Side-chain substitutions in a nanobody against an XRE family transcriptional regulator

The target was an XRE family transcriptional regulator from Coriobacteriales. The site approached by the nanobody was mostly helical, combining a stretch in the middle of the target chain with its acidic C-terminal end.

Target sequence: MAATALGKYLRRLRIDNDELLKTMADKLGIASSTLSSIETGRRNPPKEFAGRLAATYNLDPDELSALQDALDRSRDEVSLRIKELPGQDQQLAVAFARKFACLSEEQKKRLRGILEED

Starting nanobody: QVQLVESGGGLVQPGGSLRLSCAASGSISSLFYMGWYRQAPGKQRELVAHIITDDGPSYADSVKGRFTISRDNAKNTVYLQMNSLKPEDTAVYYCNEARRVFRFGKPGTYKVRQSWGQGTQVTVSS

Folding the sequences together gives this model.
């Protein structure tokens, strides 16, 4: 099974630190088999994985953002928590989720522009 | 830009406690990252603790069990509660925040923008 984007990130991090998989797993407090499964996408990483890795390897926010990007690219889906949003925002989020696959290329271009604004 | 101001540093005896505050000039509820770093004389700045939105707090091994990071979105403030302080905790402590901006079609989907405070001195000495 091919390595995920997360797996590639983790392997590069080990290379940069001259470490084996077992050493990284020990530092993270997980079994080597668990870390291997996370890298190949057979197991989802736990909730605190990015923060623990960043603290363990002293990752700065740029490096952490790259890690989070690798996590995002390794997923099949993305979820939005909407319970705490105002009702109009909840409706917008639901509409967005349902309509996204049907957006035209022009609509997606506009959306990309909105999302790239500071 | 959000501006950050640290406070709460000072001189304290070993075993003592301090609570650092990092007040932001704007909303912190949408930030990707809030963190505390420290720098001792002649050393590189190192991570102490951070909160990643949706992931929760994490700590450097050297401070686990002694330090607690927290945030109050209503006050736009991040705290670092430091207990059982040791001489090796002596440093200037810096607050940091970061946000992610989508940049489609580039290596890394996100661009990170960061803000740093000016620092607050913590001295642990008998």
């Amino acid at each position: 099974m091919a390595a995920t984007a997360l797996g590639k990130y983790l392997r590069r991090l080990r290379i940069d630190n001259d470490e084996l998989l077992k050493t990284m797993a020990d530092k993270l407090g997980i079994a080597s088999s668990t870390l291997s499964s996370i890298e190949t996408g057979r197991r989802n990483p736990p909730k605190e994985f990015a923060g623990r890795l960043a603290a363990t390897y002293n990752l700065d926010p740029d490096e952490l953002s790259a890690l989070q990007d690798a996590l995002d690219r390794s997923r099949d889906e993305v979820s939005l928590r909407i319970k705490e949003l105002p009702g109009q925002d909840q409706q917008l989020a639901v509409a967005f989720a349902r309509k996204f696959a049907c957006l035209s290329e022009e609509q997606k271009k506009r959306l990309r522009g909105i999302l790239e604004e500071d | 830009q959000v501006q950050l101001v640290e406070s709460g540093g000072g001189l304290v005896q070993p075993g003592g406690s301090l609570r650092l505050s990092c007040a932001a000039s704007g909303s912190i509820s949408s930030l990707f990252y809030m963190g505390w770093y420290r720098q001792a004389p002649g050393k590189q700045r190192e991570l102490v603790a951070h909160i990643i939105t949706d992931d929760g707090p994490s700590y450097a091994d050297s401070v686990k069990g002694r330090f607690t990071i927290s945030r109050d979105n209503a006050k736009n403030t991040v705290y670092l509660q430091m207990n059982s302080l040791k001489p090796e905790d002596t440093a200037v402590y810096y607050c940091n925040e970061a946000r992610r901006v989508f940049r489609f079609g580039k290596p890394g989907t996100y661009k990170v923008r960061q803000s740093w405070g000016q620092g607050t001195q913590v001295t642990v000495s008998s």

All structures and binding effects described here came from computation rather than experiment. Residues are numbered sequentially along each chain, not by an antibody scheme.

In the starting complex, the nanobody's CDR1 and the base of CDR3 surrounded target P61, D62, L64 and S65, while CDR2 lay mainly around target G51. The long CDR3 loop also reached target D69 and the segment from R112 to D118. Each variant was made from, and compared with, the best design at that point, called the template.

Variant 1. The nanobody received S to R at position 30 and G to P at position 108. S30 had no persistent contact with the target, and G108 only grazed target D69 and R73. The variant ranked far lower than the template and was dropped. It could not be placed reliably on the target. Proline may have blocked a CDR3 conformation open to glycine, but the effects of the two substitutions were not separated.

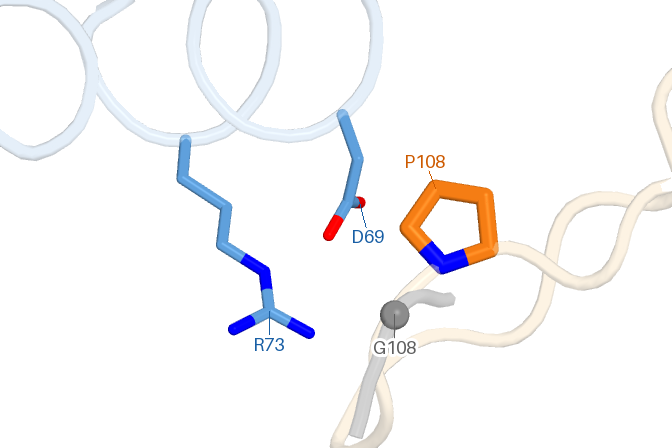
G to P at position 108 near target D69 and R73, with the variant overlaid on the template's pose (old side chain gray, new one orange, target residues blue). Here and below, any dashes link polar atoms that lie close in one sampled model; the text goes by what most predictions agree on, which may be fewer bonds.

Variant 2. A to M at position 98 lengthened a CDR3 side chain that rested against target P61. The variant scored about level with the template, so alanine stayed. Methionine reached both P61 and L64, and binder Y37 met P61, but binder F32 lost L64 and Y33 lost P61. The added bulk seems to have redistributed contacts without a net benefit.

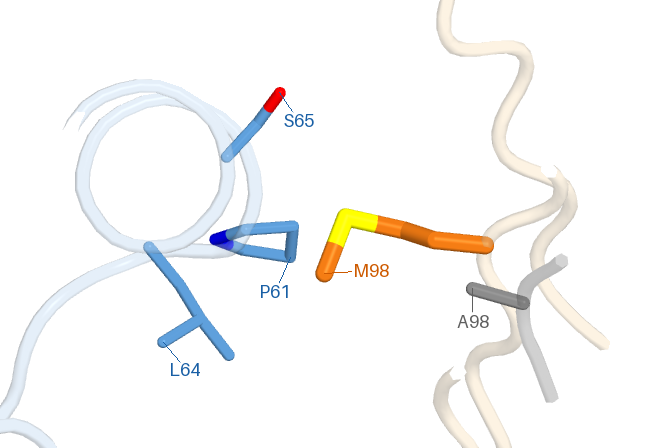
A to M at position 98, with target P61, L64 and S65.

Variant 3. F to T at position 102 replaced a CDR3 ring lying against target L115 with a small, polar, branched side chain. The ranking was essentially unchanged, and the template was retained. Threonine only brushed L115 and E116, and hydrogen bonds from binder D55 and R100 disappeared. Evidently the aromatic ring was dispensable in the model.

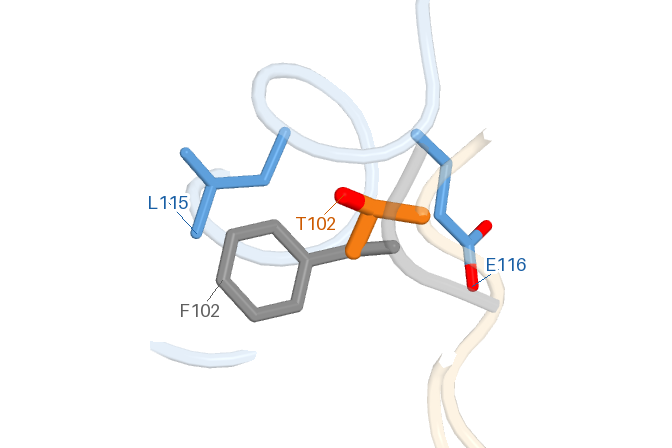
F to T at position 102, with target L115 and E116.

Variant 4. F to I at position 102 exchanged the same ring, in contact with target L115, for a branched hydrocarbon. This variant scored above the template and replaced it. Isoleucine kept the L115 contact, binder R103 took over from R113 in a salt bridge with target D118, and binder S58 and R100 lost hydrogen bonds. A compact nonpolar side chain may have fitted the leucine better while positioning the neighbouring arginine.

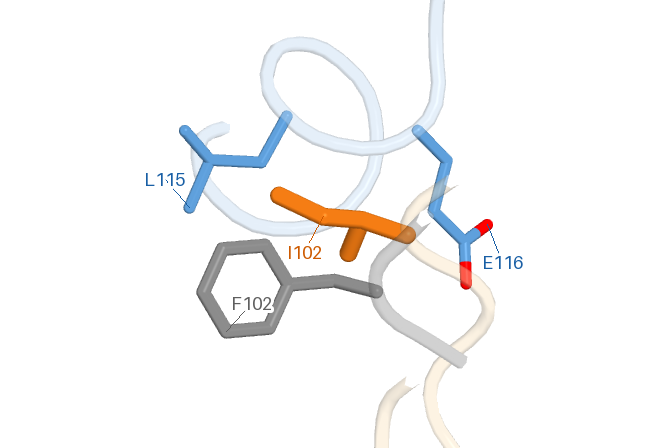
F to I at position 102, with target L115 and E116.

Variant 5. In CDR2, D to Q at position 55 altered a residue that hydrogen-bonded to the backbone of target G51. By the model, the variant was about as likely to bind as the template, and it was not kept. Glutamine bonded to the backbone of target K47 and G51 and lay against E48, but binder H50 and S58 lost contacts with G51. These changes may have cancelled out.

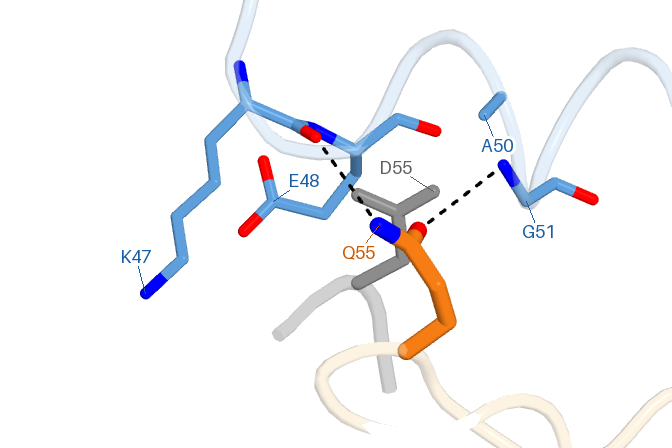
D to Q at position 55, with target K47, E48, A50 and G51.

Variant 6. P to R at position 107 changed a CDR3 residue with no lasting target contact. The variant ranked higher and became the template. Arginine had no regular partner either, so direct contacts did not explain the gain. Nearby, binder T109 added a hydrogen bond to target D69, while L47, H50 and S58 lost contacts. Removing proline may have let the loop settle differently, or the positive charge may have suited this acidic region of the target.

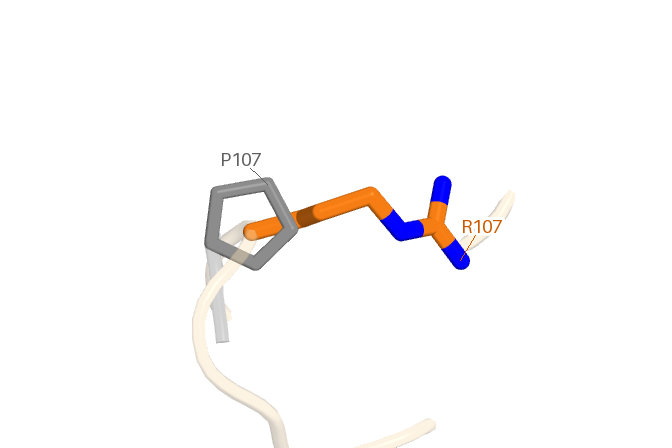
P to R at position 107, with no target residue near enough to be drawn.

Variant 7. G to A at position 108 added a methyl group where glycine lightly touched target D69. The result ranked about equal to the template, and glycine remained. Alanine made no consistent contact. Binder T109 lost its hydrogen bonds to D69 and R103 its salt bridge, losses perhaps offset by new contacts from binder L47, D55 and S58.

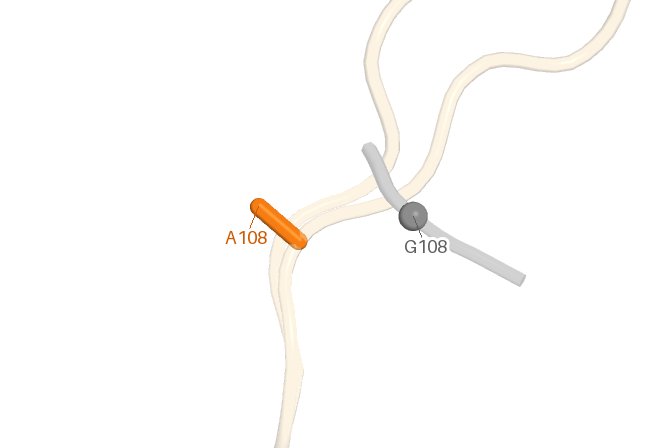
G to A at position 108, with the template overlaid on the variant's pose and no target residue near enough to be drawn.

Variant 8. I to P at position 102 replaced the isoleucine resting on target L115. The variant scored below the template and was set aside. Proline still touched L115, but binder R103 lost its links to target E116 and D118, and T109 lost its backbone hydrogen bond to D69. Despite some new contacts elsewhere, proline's constrained backbone probably pulled these polar groups out of alignment.

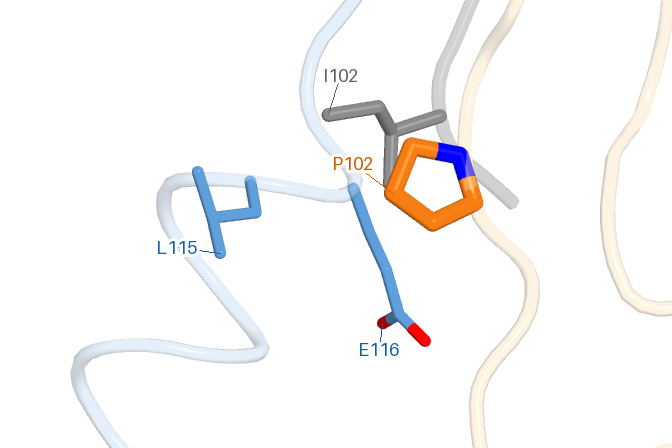
I to P at position 102, with target L115 and E116.

Variant 9. CDR2 received I to M at position 52 and P to T at position 57. I52 lay against target L64, whereas P57 had no stable target contact. The model made this variant more likely to bind, and both substitutions entered the template. Methionine stayed on L64 and threonine remained free of the target. Binder S58 gained contact with target A55, while F32 lost P61 and R100 lost a hydrogen bond to Q68. A more adaptable side chain or a less rigid loop could have helped, but neither substitution was tested alone.

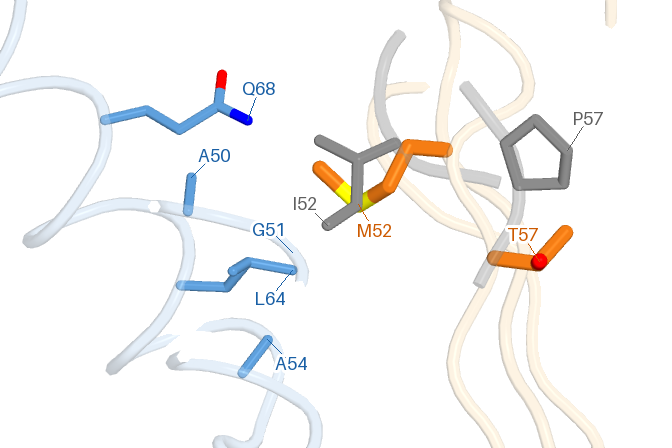
I to M at position 52 and P to T at position 57, with target A50, G51, A54, L64 and Q68.

Variant 10. I to S at position 102 put a small polar residue in place of the isoleucine that contacted target L115. The variant scored far below the template and was discarded. No dependable binding arrangement was predicted. Serine lacks both isoleucine's nonpolar surface and the branching that threonine shares with it, so it may have supported neither the L115 contact nor the loop's shape.

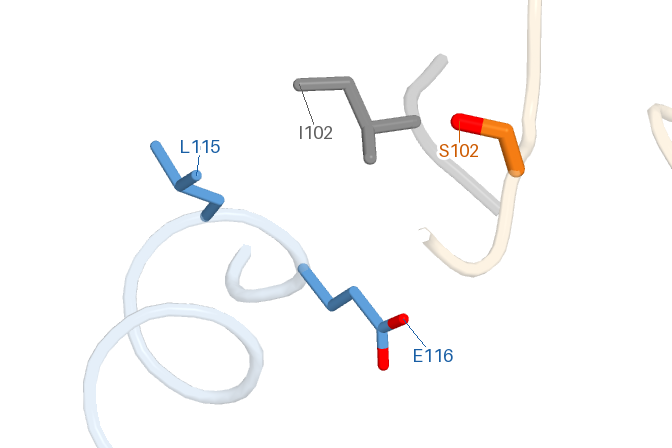
I to S at position 102, with target L115 and E116.

Variant 11. At the end of CDR3, Q to W at position 114 enlarged a residue that sat against target P61. The variant was much less likely to bind, by the model, and glutamine was retained. Tryptophan still met P61 and binder Y110 gained contacts, but F32 and R100 lost target S65, and S58 lost A55. The large ring may have shifted the nanobody along this part of the site.

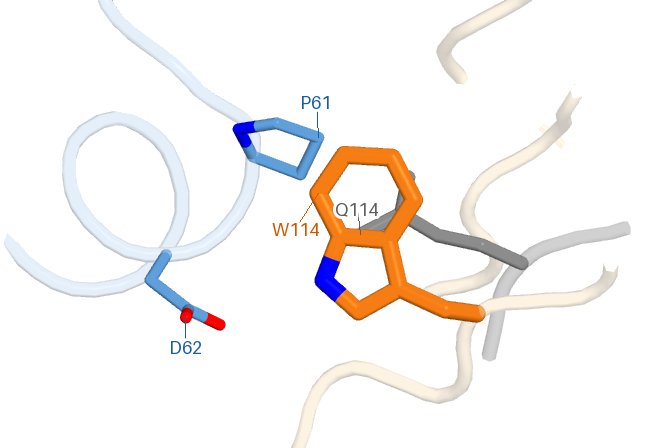
Q to W at position 114, with target P61 and D62.

Variant 12. I to F at position 102 restored the starting residue where isoleucine touched target L115. It ranked lower, leaving the template unchanged. The ring now lay against target E116 instead of L115. This agreed with variant 4 and suggested that isoleucine's shape mattered as well as its nonpolar character.

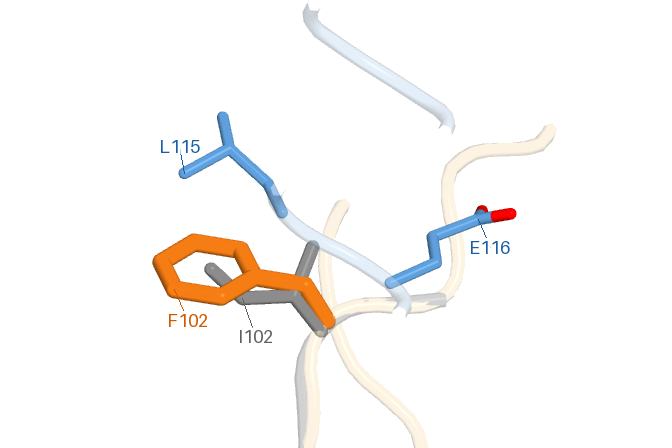
I to F at position 102, with target L115 and E116.

Variant 13. I to R at position 102 was combined with R to K at position 103. I102 contacted target L115, while R103 hydrogen-bonded to the E116 backbone and paired with D118. The variant ranked far lower and was not carried forward. Its placement on the target was too uncertain to assign contacts. A charge beside L115 may have been unfavorable, and lysine may not have reproduced arginine's bonding geometry, but their shares of the loss were unknown.

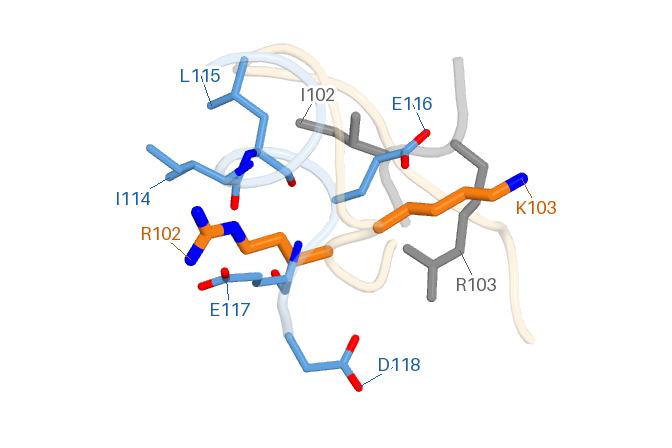
I to R at position 102 and R to K at position 103, overlaid on the template's pose, with target I114, L115, E116, E117 and D118.

Variant 14. In CDR1, Y to L at position 33 replaced a ring that spanned target P61 and L64. The variant scored below the template, so tyrosine stayed. Leucine reached only L64, which suggested that the broader aromatic side chain was useful for covering P61 as well.

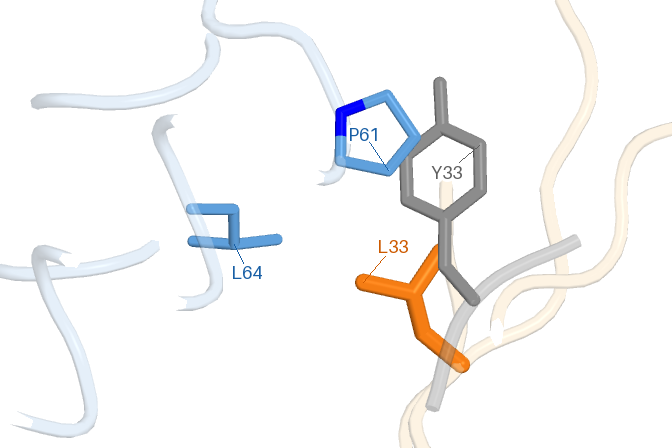
Y to L at position 33, with target P61 and L64.

Variant 15. N to L at position 96 accompanied F to Y at position 104. N96 skimmed target P61, while F104 lay across target R112, L115 and E116 and made a backbone hydrogen bond to E116. By the model, binding was far less likely, and neither substitution was kept. Leucine settled against P61. Tyrosine kept R112 and the backbone bond but no longer rested on L115 or E116, and binder R103 lost its bonds to E116 and D118. The added hydroxyl may have displaced this part of the loop, although an effect of L96 could not be excluded.

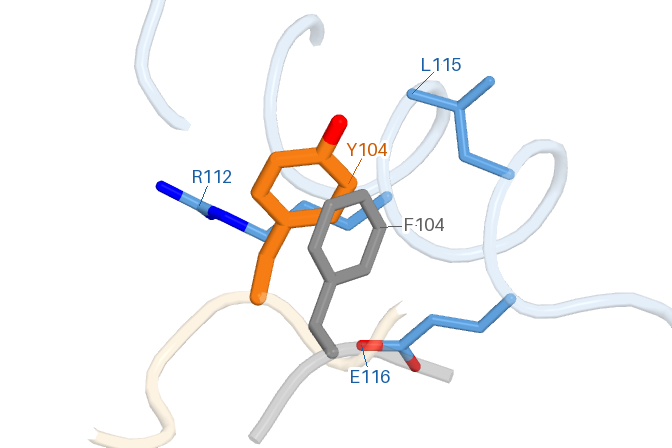
F to Y at position 104, with target R112, L115 and E116.

Variant 16. CDR3 received T to S at position 109 and Y to E at position 110. T109 hydrogen-bonded to target D69 through both backbone and side chain, and Y110 leaned on the same aspartate. The variant scored far below the template and was dropped. Serine held no lasting contact, and glutamate brought a negative charge close to D69. Repulsion and the lost hydrogen bonds were both plausible causes, and the paired substitutions did not distinguish them.

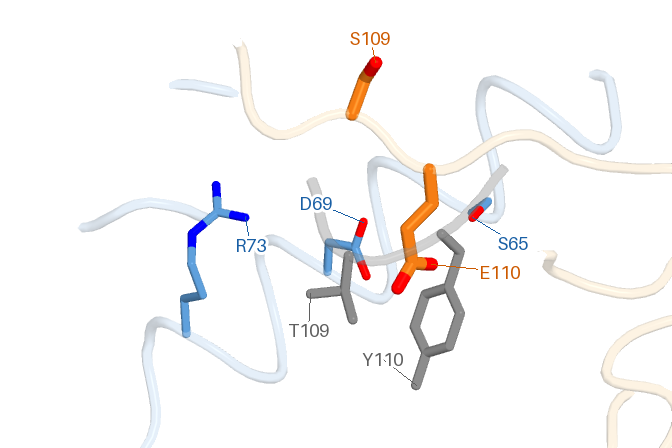
T to S at position 109 and Y to E at position 110, with target S65, D69 and R73.

Variant 17. Q to R at position 114 introduced a positive charge where glutamine touched target P61. This variant ranked much lower, and the template stood. Arginine kept the P61 contact but formed no salt bridge with the adjacent target D62. Binder F32, M52 and S58 gained contacts, whereas T109 and Y110 lost interactions with target D69. As with tryptophan, a larger residue here may have moved other parts of the interface out of place.

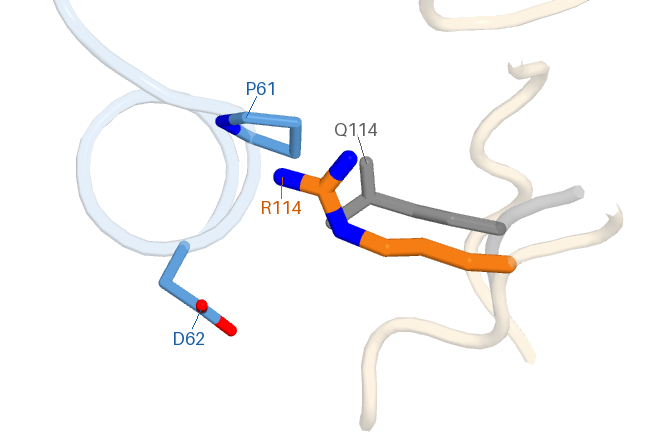
Q to R at position 114, with target P61 and D62.

The best design was variant 9, which ranked far higher than the starting nanobody and had a confidently predicted interface. It carried I to M at position 52, P to T at position 57, F to I at position 102 and P to R at position 107.

Final nanobody: QVQLVESGGGLVQPGGSLRLSCAASGSISSLFYMGWYRQAPGKQRELVAHIMTDDGTSYADSVKGRFTISRDNAKNTVYLQMNSLKPEDTAVYYCNEARRVIRFGKRGTYKVRQSWGQGTQVTVSS

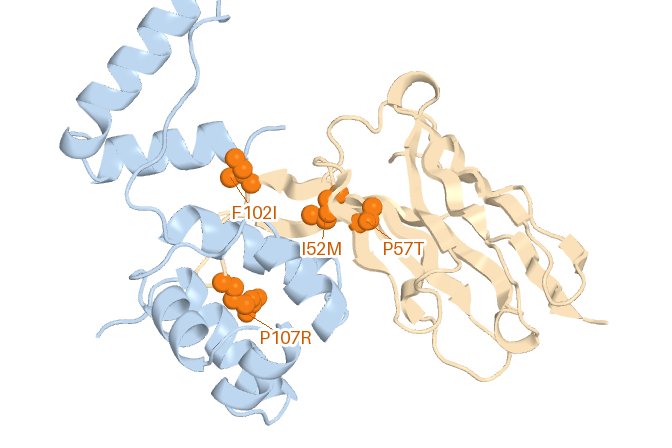
The whole final complex, with the target pale blue, the nanobody pale orange and the side chains that differ from the start as orange spheres.

At the target's C-terminal end, the predictions favored a branched, nonpolar residue at binder position 102 against target L115. Isoleucine ranked above phenylalanine and proline and far above serine, while threonine only matched phenylalanine. Beside it, the best design kept R103 to bond with target E116 and D118, and F104 to cover R112, L115 and E116. Even lysine and tyrosine at these respective positions accompanied large losses, though each came with a second substitution.

Around target P61 and L64, the predictions favored aromatic Y33 over leucine, and the moderately sized, neutral Q114 over tryptophan or arginine. Binder F32, M52, A98, R100 and V112 completed this patch, and extra bulk at position 98 brought no benefit. At target D69, the favored arrangement was a hydrogen-bonding T109 beside an uncharged, aromatic Y110. Residues without direct contacts also deserved attention: R107 was preferred to proline, and T57 was favored in combination with M52. The predictions argued against proline or serine at position 102 and larger side chains at 114 and, less certainly because the evidence came from paired substitutions, against proline at 108, a charge at 102 or an acidic residue facing target D69.